# Mutating a nanobody against a Parasphingorhabdus acyl carrier protein

Target, the acyl carrier protein: MMNDKFNEELADTMEIEVSQLTKDYELEESENWDSMTIVTTIALIDEHFGKSIDGEKLADCKTLGDIYGLIEAS

Starting binder, a nanobody (VHH): EVQLVESGGGLVQPGGSLRLSCAASGRTDSIKIMAWFRQAPGQEREFVAGIFLKYGLKLYADSVRGRFTNSRDNSKNTLYLQMNSLRAEDTAVYYCAAYVELTLRRPNHPSIYDYWGQGTLVTVSS

Here is the predicted structure of the unmutated complex.
């Protein structure tokens, strides 16, 4: 399920190194897990997976693994 | 090549409203993000609002959330910024910007934008 291009673009959006984005990465540890990054991530998910994700559900995610869980469930 | 022309700026009292327009022409099908930035004297350009065009997803700076609304007229390739409950702090030159690269980016950094309009002045004063 992990997608290298999505992870790279998400890391760029969060202004962190992609090597930090493990499944267990705590999103709140980033200074940039804010509303702007969440909306950008919705666009990235649609671009890479063709899925439309609810922003409120995405905002409630705690880890990268939670994001992938949402993608799989949709 | 994309050209952007802003309009709708002017003088307004605090609490008032204005609607800005940004008309896009040229190779507009290449645009991924359109955004409004503003610049007050002695300040750097500040992100105000943006839209991911393909997805219709809208973003706002915290300072304008709830007061400003951006929208798009697809038939006219025009981006609008409806500014309500204006404050003296909103006084600035407002710029329209367009991002045309393939990779989606976080829209708040002015350095990512390929095309800029000339700006329209908004003055909020009693």
């Amino acid at each position: 399920m992990m997608n290298d291009k999505f992870n790279e673009e998400l890391a760029d959006t969060m202004e962190i190194e992609v090597s930090q984005l493990t499944k267990d990465y705590e999103l709140e540890e980033s200074e940039n897990w804010d509303s702007m990054t969440i909306v950008t991530t919705i666009a990235l998910i649609d671009e890479h997976f063709g899925k439309s994700i609810d922003g409120e559900k995405l905002a409630d995610c705690k880890t990268l693994g939670d994001i992938y869980g949402l993608i799989e469930a949709s | 090549e994309v050209q952007l022309v802003e309009s709708g700026g002017g003088l307004v009292q605090p609490g008032g409203s204005l609607r800005l327009s940004c008309a896009a022409s040229g190779r507009t099908d290449s645009i991924k993000i359109m955004a409004w930035f503003r610049q007050a004297p002695g300040q750097e350009r500040e992100f105000v609002a943006g839209i991911f065009l393909k997805y219709g997803l809208k973003l706002y700076a915290d300072s304008v959330r709830g007061r400003f609304t951006n929208s798009r007229d697809n038939s006219k390739n025009t981006l609008y910024l409806q500014m309500n409950s204006l404050r003296a702090e909103d006084t600035a030159v407002y710029y329209c910007a367009a991002y045309v690269e393939l990779t989606l980016r976080r829209p708040n950094h002015p350095s990512i934008y390929d095309y800029w309009g000339q700006g329209t002045l908004v003055t909020v004063s009693s």

The site is mostly helical. Target Met36, Val39, Ile42, Ala43 and Leu44 offer a nonpolar surface, accompanied by the acidic Glu9, Asp12, Glu15, Asp46 and Glu47. The starting binder meets it mainly through CDR2 and CDR3. Numbering runs sequentially along each chain, without an antibody scheme.

All structures and binding outcomes here are computed, not measured. Each step is compared with the baseline, the best design up to that point.

## Step 1: Tyr55Trp and Arg105Thr

Together, Tyr55Trp and Arg105Thr are predicted to be beneficial, and they become the baseline. In CDR2, Trp55 keeps tyrosine's packing against target Ala43 and Asp46, while the hydrogen bond moves from Glu47 to Asp46. In CDR3, Thr105 trades a salt bridge to target Asp12 for a hydrogen bond and nestles against Glu9, Asp12 and Thr13. Either mutation could account for the gain.

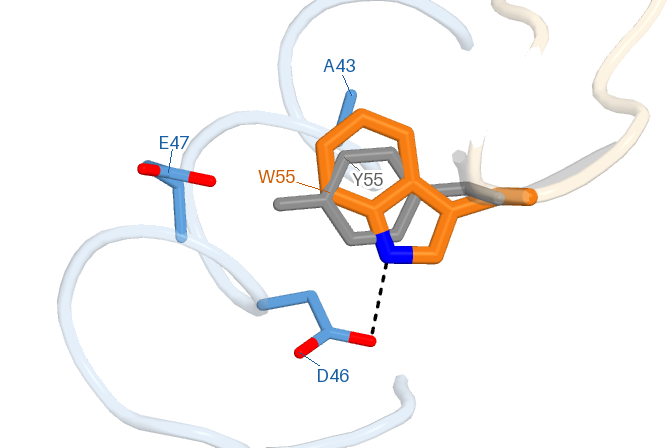
Tyr55Trp beside target Ala43, Asp46 and Glu47, with the old side chain gray, the new one orange and target residues blue. Only one of the repeated predictions is pictured each time, with dashes for its possible hydrogen bonds; only those that persist from model to model count as bonds in the text.

## Step 2: Trp55Lys

Trp55Lys is predicted to destabilize the complex severely. No reliable binding pose emerges. Lysine could in principle pair with target Asp46, but it probably cannot replace a broad ring lying against Ala43 and Asp46.

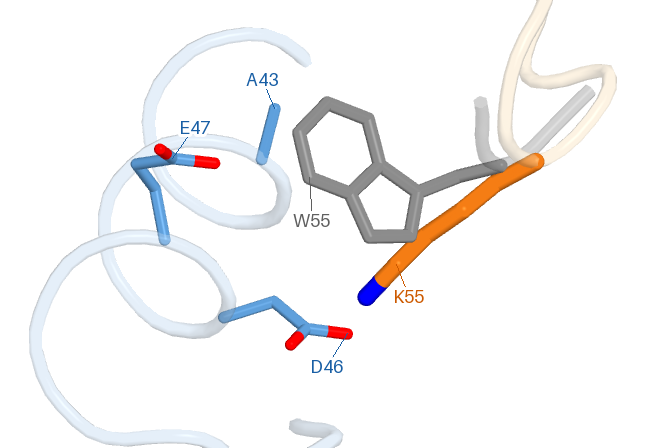
Trp55Lys laid onto the baseline pose, near target Ala43, Asp46 and Glu47.

## Step 3: Phe52Tyr

The predicted effect of Phe52Tyr is negative. In CDR2, phenylalanine rests on target Val39, Thr40 and Ala43. Tyrosine hydrogen-bonds to Thr40 but packs only there, while binder Leu104 picks up target Glu47. The new bond apparently fails to repay the lost nonpolar contact.

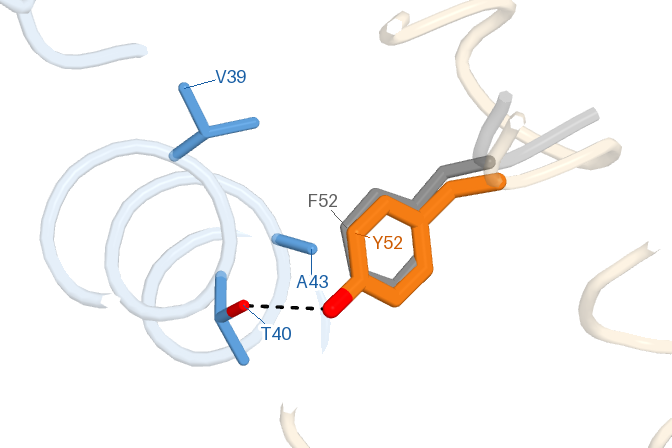
Phe52Tyr with target Val39, Thr40 and Ala43.

## Step 4: Lys58Ser and Thr105Asn

Lys58Ser with Thr105Asn is predicted to be harmful. CDR2 position 58 only grazes target Val39 with either side chain. Asn105 hydrogen-bonds to target Asp12 and now Thr13, though it stops packing against Thr13. Extra hydrogen bonding does not guarantee improvement, but neither mutation can be blamed individually.

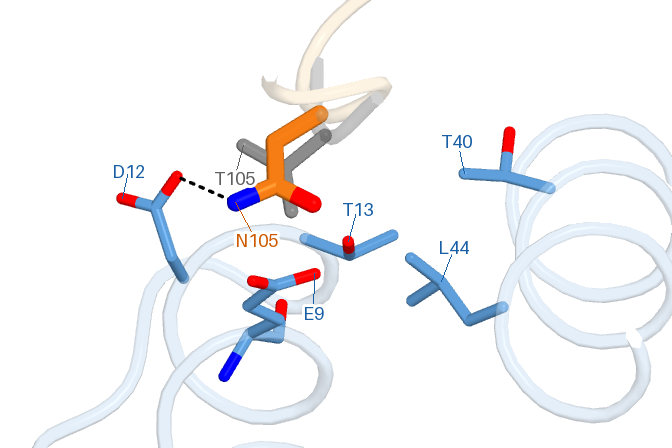
Thr105Asn among target Glu9, Asp12, Thr13, Thr40 and Leu44.

## Step 5: Pro107Ser

Pro107Ser is predicted to be strongly deleterious. The variant has no dependable pose, although this CDR3 proline only brushes target Met36 and Thr40. Such light contact hardly explains the loss. Proline restricts the backbone, so it may be holding the loop in shape.

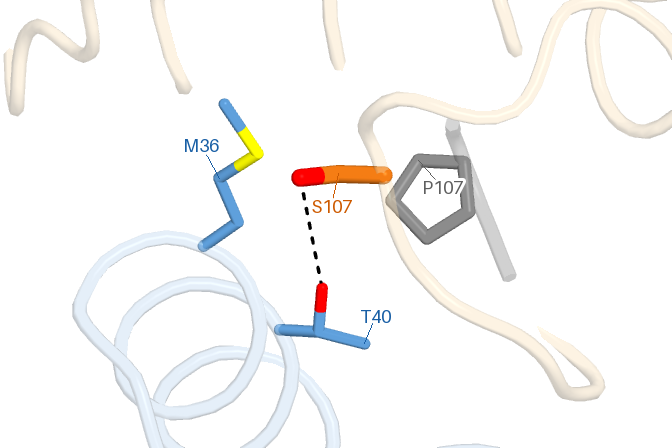
Pro107Ser near target Met36 and Thr40.

## Step 6: Phe52His

For Phe52His, the predicted effect is sharply negative. The complex cannot be modelled with confidence. Histidine is smaller and more polar than phenylalanine, and together with the tyrosine result this suggests that the patch around target Val39, Thr40 and Ala43 prefers a nonpolar ring.

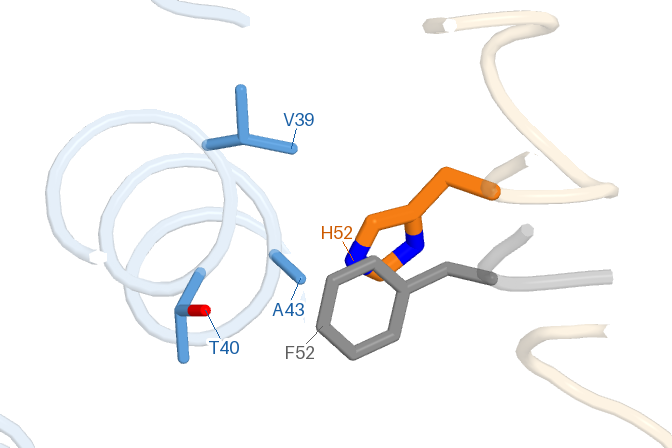
Phe52His with target Val39, Thr40 and Ala43.

## Step 7: Thr105Arg and Arg106Leu

Combining Thr105Arg and Arg106Leu is predicted to destabilize the complex. Arg105 regains its salt bridge to target Asp12 but gives up threonine's packing. In the baseline, binder Arg106 bonds to both the side chain and backbone of Asp12 and touches Glu15, whereas leucine lies against target Met36 and Thr37. Either change could be costly.

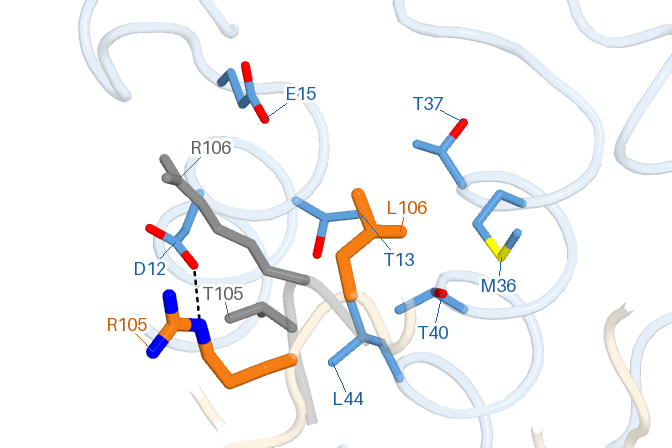
Thr105Arg and Arg106Leu with target Asp12, Thr13, Glu15, Met36 and Thr37.

## Step 8: Thr105Ile

Thr105Ile is predicted to be very harmful. Isoleucine branches like threonine but lacks its hydroxyl. It loses the hydrogen bond to target Asp12, makes a backbone hydrogen bond with Thr13 and shifts toward Thr40 and Leu44. Binder Phe52 also leaves target Val39. The acidic corner likely needs a polar partner here.

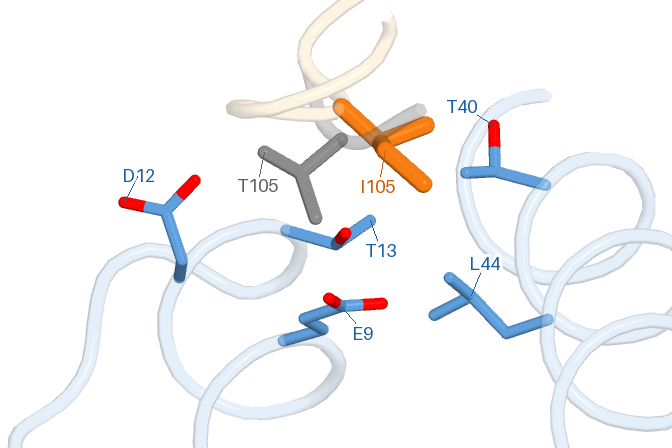
Thr105Ile among target Glu9, Asp12, Thr13, Thr40 and Leu44.

## Step 9: Phe52Tyr and Leu59Lys

Phe52Tyr plus Leu59Lys is predicted to be highly deleterious. No convincing pose remains. Tyr52 alone costs less, so the lysine probably adds damage by putting a charge where this CDR2 leucine covers target Met36 and Val39.

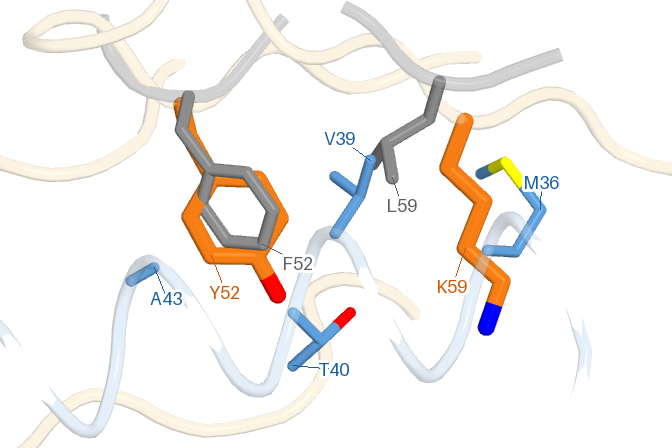
Phe52Tyr and Leu59Lys with target Met36, Val39, Thr40 and Ala43.

## Step 10: Lys32Arg

Lys32Arg is predicted to stabilize the complex, and it joins the baseline. The CDR1 lysine has no persistent target contact, while arginine forms a salt bridge with target Glu47. Its longer reach and broad guanidinium group plausibly make the difference, outweighing binder Phe52's lost contact with target Ala43.

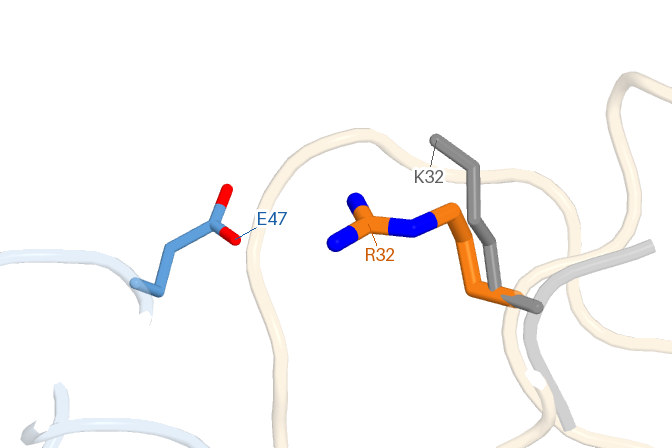
Lys32Arg and target Glu47.

## Step 11: Leu57Arg

Leu57Arg has a large negative predicted effect. The binder's placement becomes uncertain. This CDR2 leucine sits on target Val39 and Ile42, hydrophobic residues that offer nothing to offset arginine's charge, which is the likely problem.

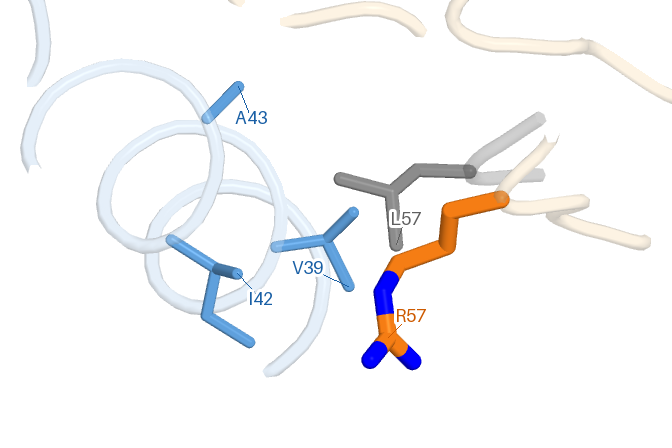
Leu57Arg with target Val39, Ile42 and Ala43.

## Step 12: Lys54Tyr and Arg106Gln

The pair Lys54Tyr and Arg106Gln is predicted to destabilize the complex greatly. CDR2 position 54 loses its salt bridge to target Glu47, and tyrosine merely skims Asp46. Position 106 loses its bonds to target Asp34 and Thr37, its partners in this baseline. Glutamine instead bonds to Thr13's backbone and packs against Thr13, Met36 and Thr40. Binder Phe52 regains target Ala43. Removing positive charge from an acidic site may explain the result, but the mutations cannot be separated.

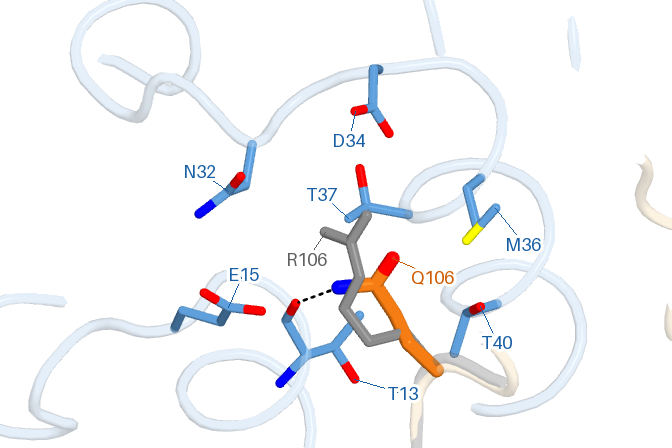
Arg106Gln with target Thr13, Asp34, Met36, Thr37 and Thr40.

## Step 13: Leu59Tyr

Leu59Tyr is predicted to be decidedly harmful, by a wide margin. Tyrosine keeps target Val39 but loses Met36, and binder Phe52's return to target Ala43 does not compensate. Given the lysine variant too, this spot seems to suit a compact, nonpolar side chain.

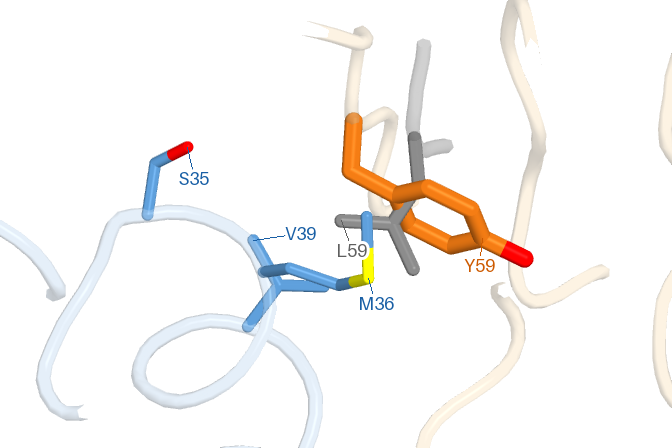
Leu59Tyr with target Ser35, Met36 and Val39.

## Step 14: Arg32Asn

The predicted effect of Arg32Asn is strongly negative. Short, neutral asparagine loses the salt bridge to target Glu47 and finds no lasting replacement. Binder Leu104 gains target Leu44 and Glu47, but binder Arg106 loses its hydrogen bond to target Thr37.

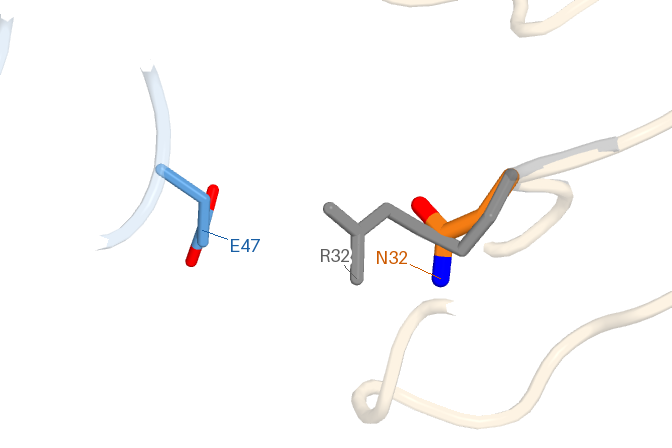
Arg32Asn and target Glu47.

## Step 15: Arg32Ile

Arg32Ile is predicted to be deleterious. Isoleucine also makes no steady target contact, although binder Leu104 gains target Leu44. Both replacements point to the value of the Glu47 salt bridge. The contacts do not clearly explain why isoleucine costs less than asparagine.

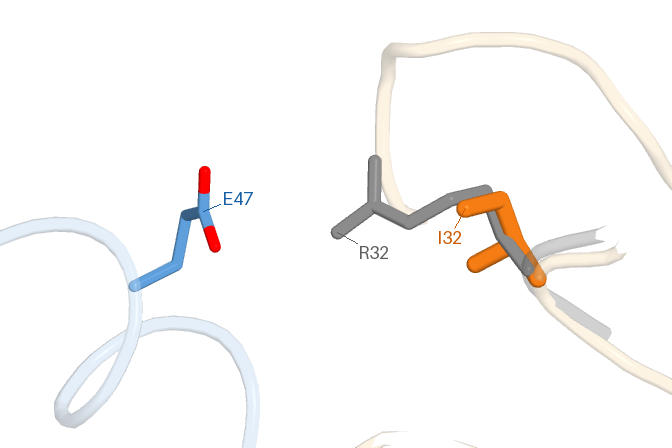
Arg32Ile and target Glu47.

## Step 16: Asn108Asp

Asn108Asp is predicted to be helpful and is carried into the baseline. Both side chains at this CDR3 position pack against target Met36, so the benefit may be indirect. Binder Arg106 swaps target Asp34 and Thr37 for a salt bridge with Glu15, Phe52 moves from target Val39 to Ala43, and Leu104 gains target Glu47. The added charge might reposition the loop, though the contacts do not establish that.

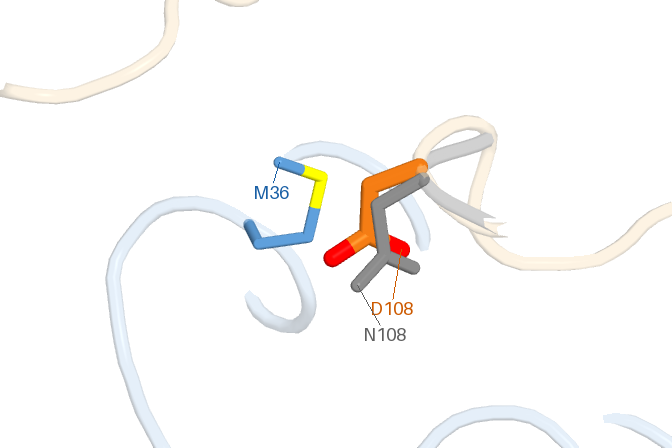
Asn108Asp and target Met36.

## Step 17: Arg106Tyr

Arg106Tyr is predicted to be severely harmful. No trustworthy pose is found. Arginine bridges to target Glu15, bonds to Thr13's backbone and lies along Thr13 and Met36. A rigid, neutral ring presumably cannot do all of this. The leucine and glutamine variants are consistent with a need for charge, though both carry other mutations.

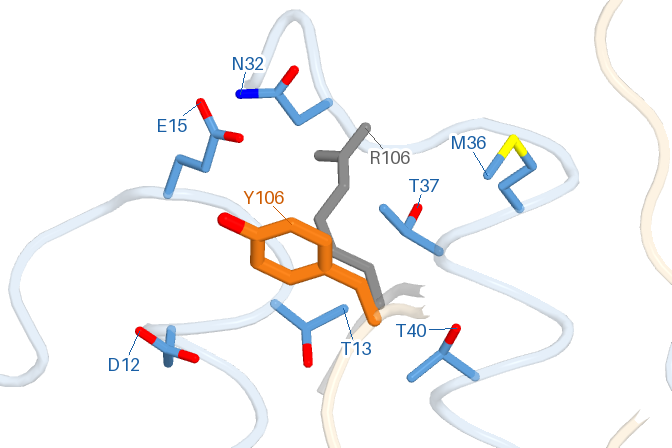
Arg106Tyr with target Asp12, Thr13, Glu15 and Met36.

## The final design

The best design carries Lys32Arg, Tyr55Trp, Arg105Thr and Asn108Asp. It is predicted to be far better than the start, with a confidently modelled interface.

Final sequence: EVQLVESGGGLVQPGGSLRLSCAASGRTDSIRIMAWFRQAPGQEREFVAGIFLKWGLKLYADSVRGRFTNSRDNSKNTLYLQMNSLRAEDTAVYYCAAYVELTLTRPDHPSIYDYWGQGTLVTVSS

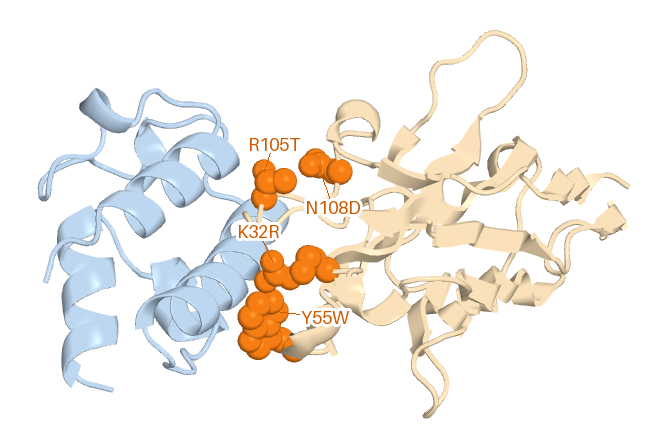
The final complex, with the target pale blue, the binder pale orange and the mutated side chains as orange spheres.

## What this target wants

The predictions favor nonpolar cover for the hydrophobic surface: binder Phe52 on target Thr40 and Ala43, Leu57 on Val39, Ile42 and Ala43, and Leu59 on Met36 and Val39. Binder Trp55 supplies a broad ring that also hydrogen-bonds to target Asp46.

At the acidic residues, they favor binder Arg32 for target Glu47, Arg106 for Glu15 and the small, polar Thr105 for Asp12. Pro107 and Asp108, both beside target Met36, may help shape CDR3. Binder Phe47, Thr103, Leu104 and His109 also make contact but remain untested.

The predictions disfavor more polar rings at binder position 52, positive charge at 55, 57 or 59, tyrosine at 59, isoleucine at 105, and replacing Arg32, Arg106 or Pro107. Although the target is acidic, positive charge appears useful only where it reaches a carboxylate without sacrificing packing.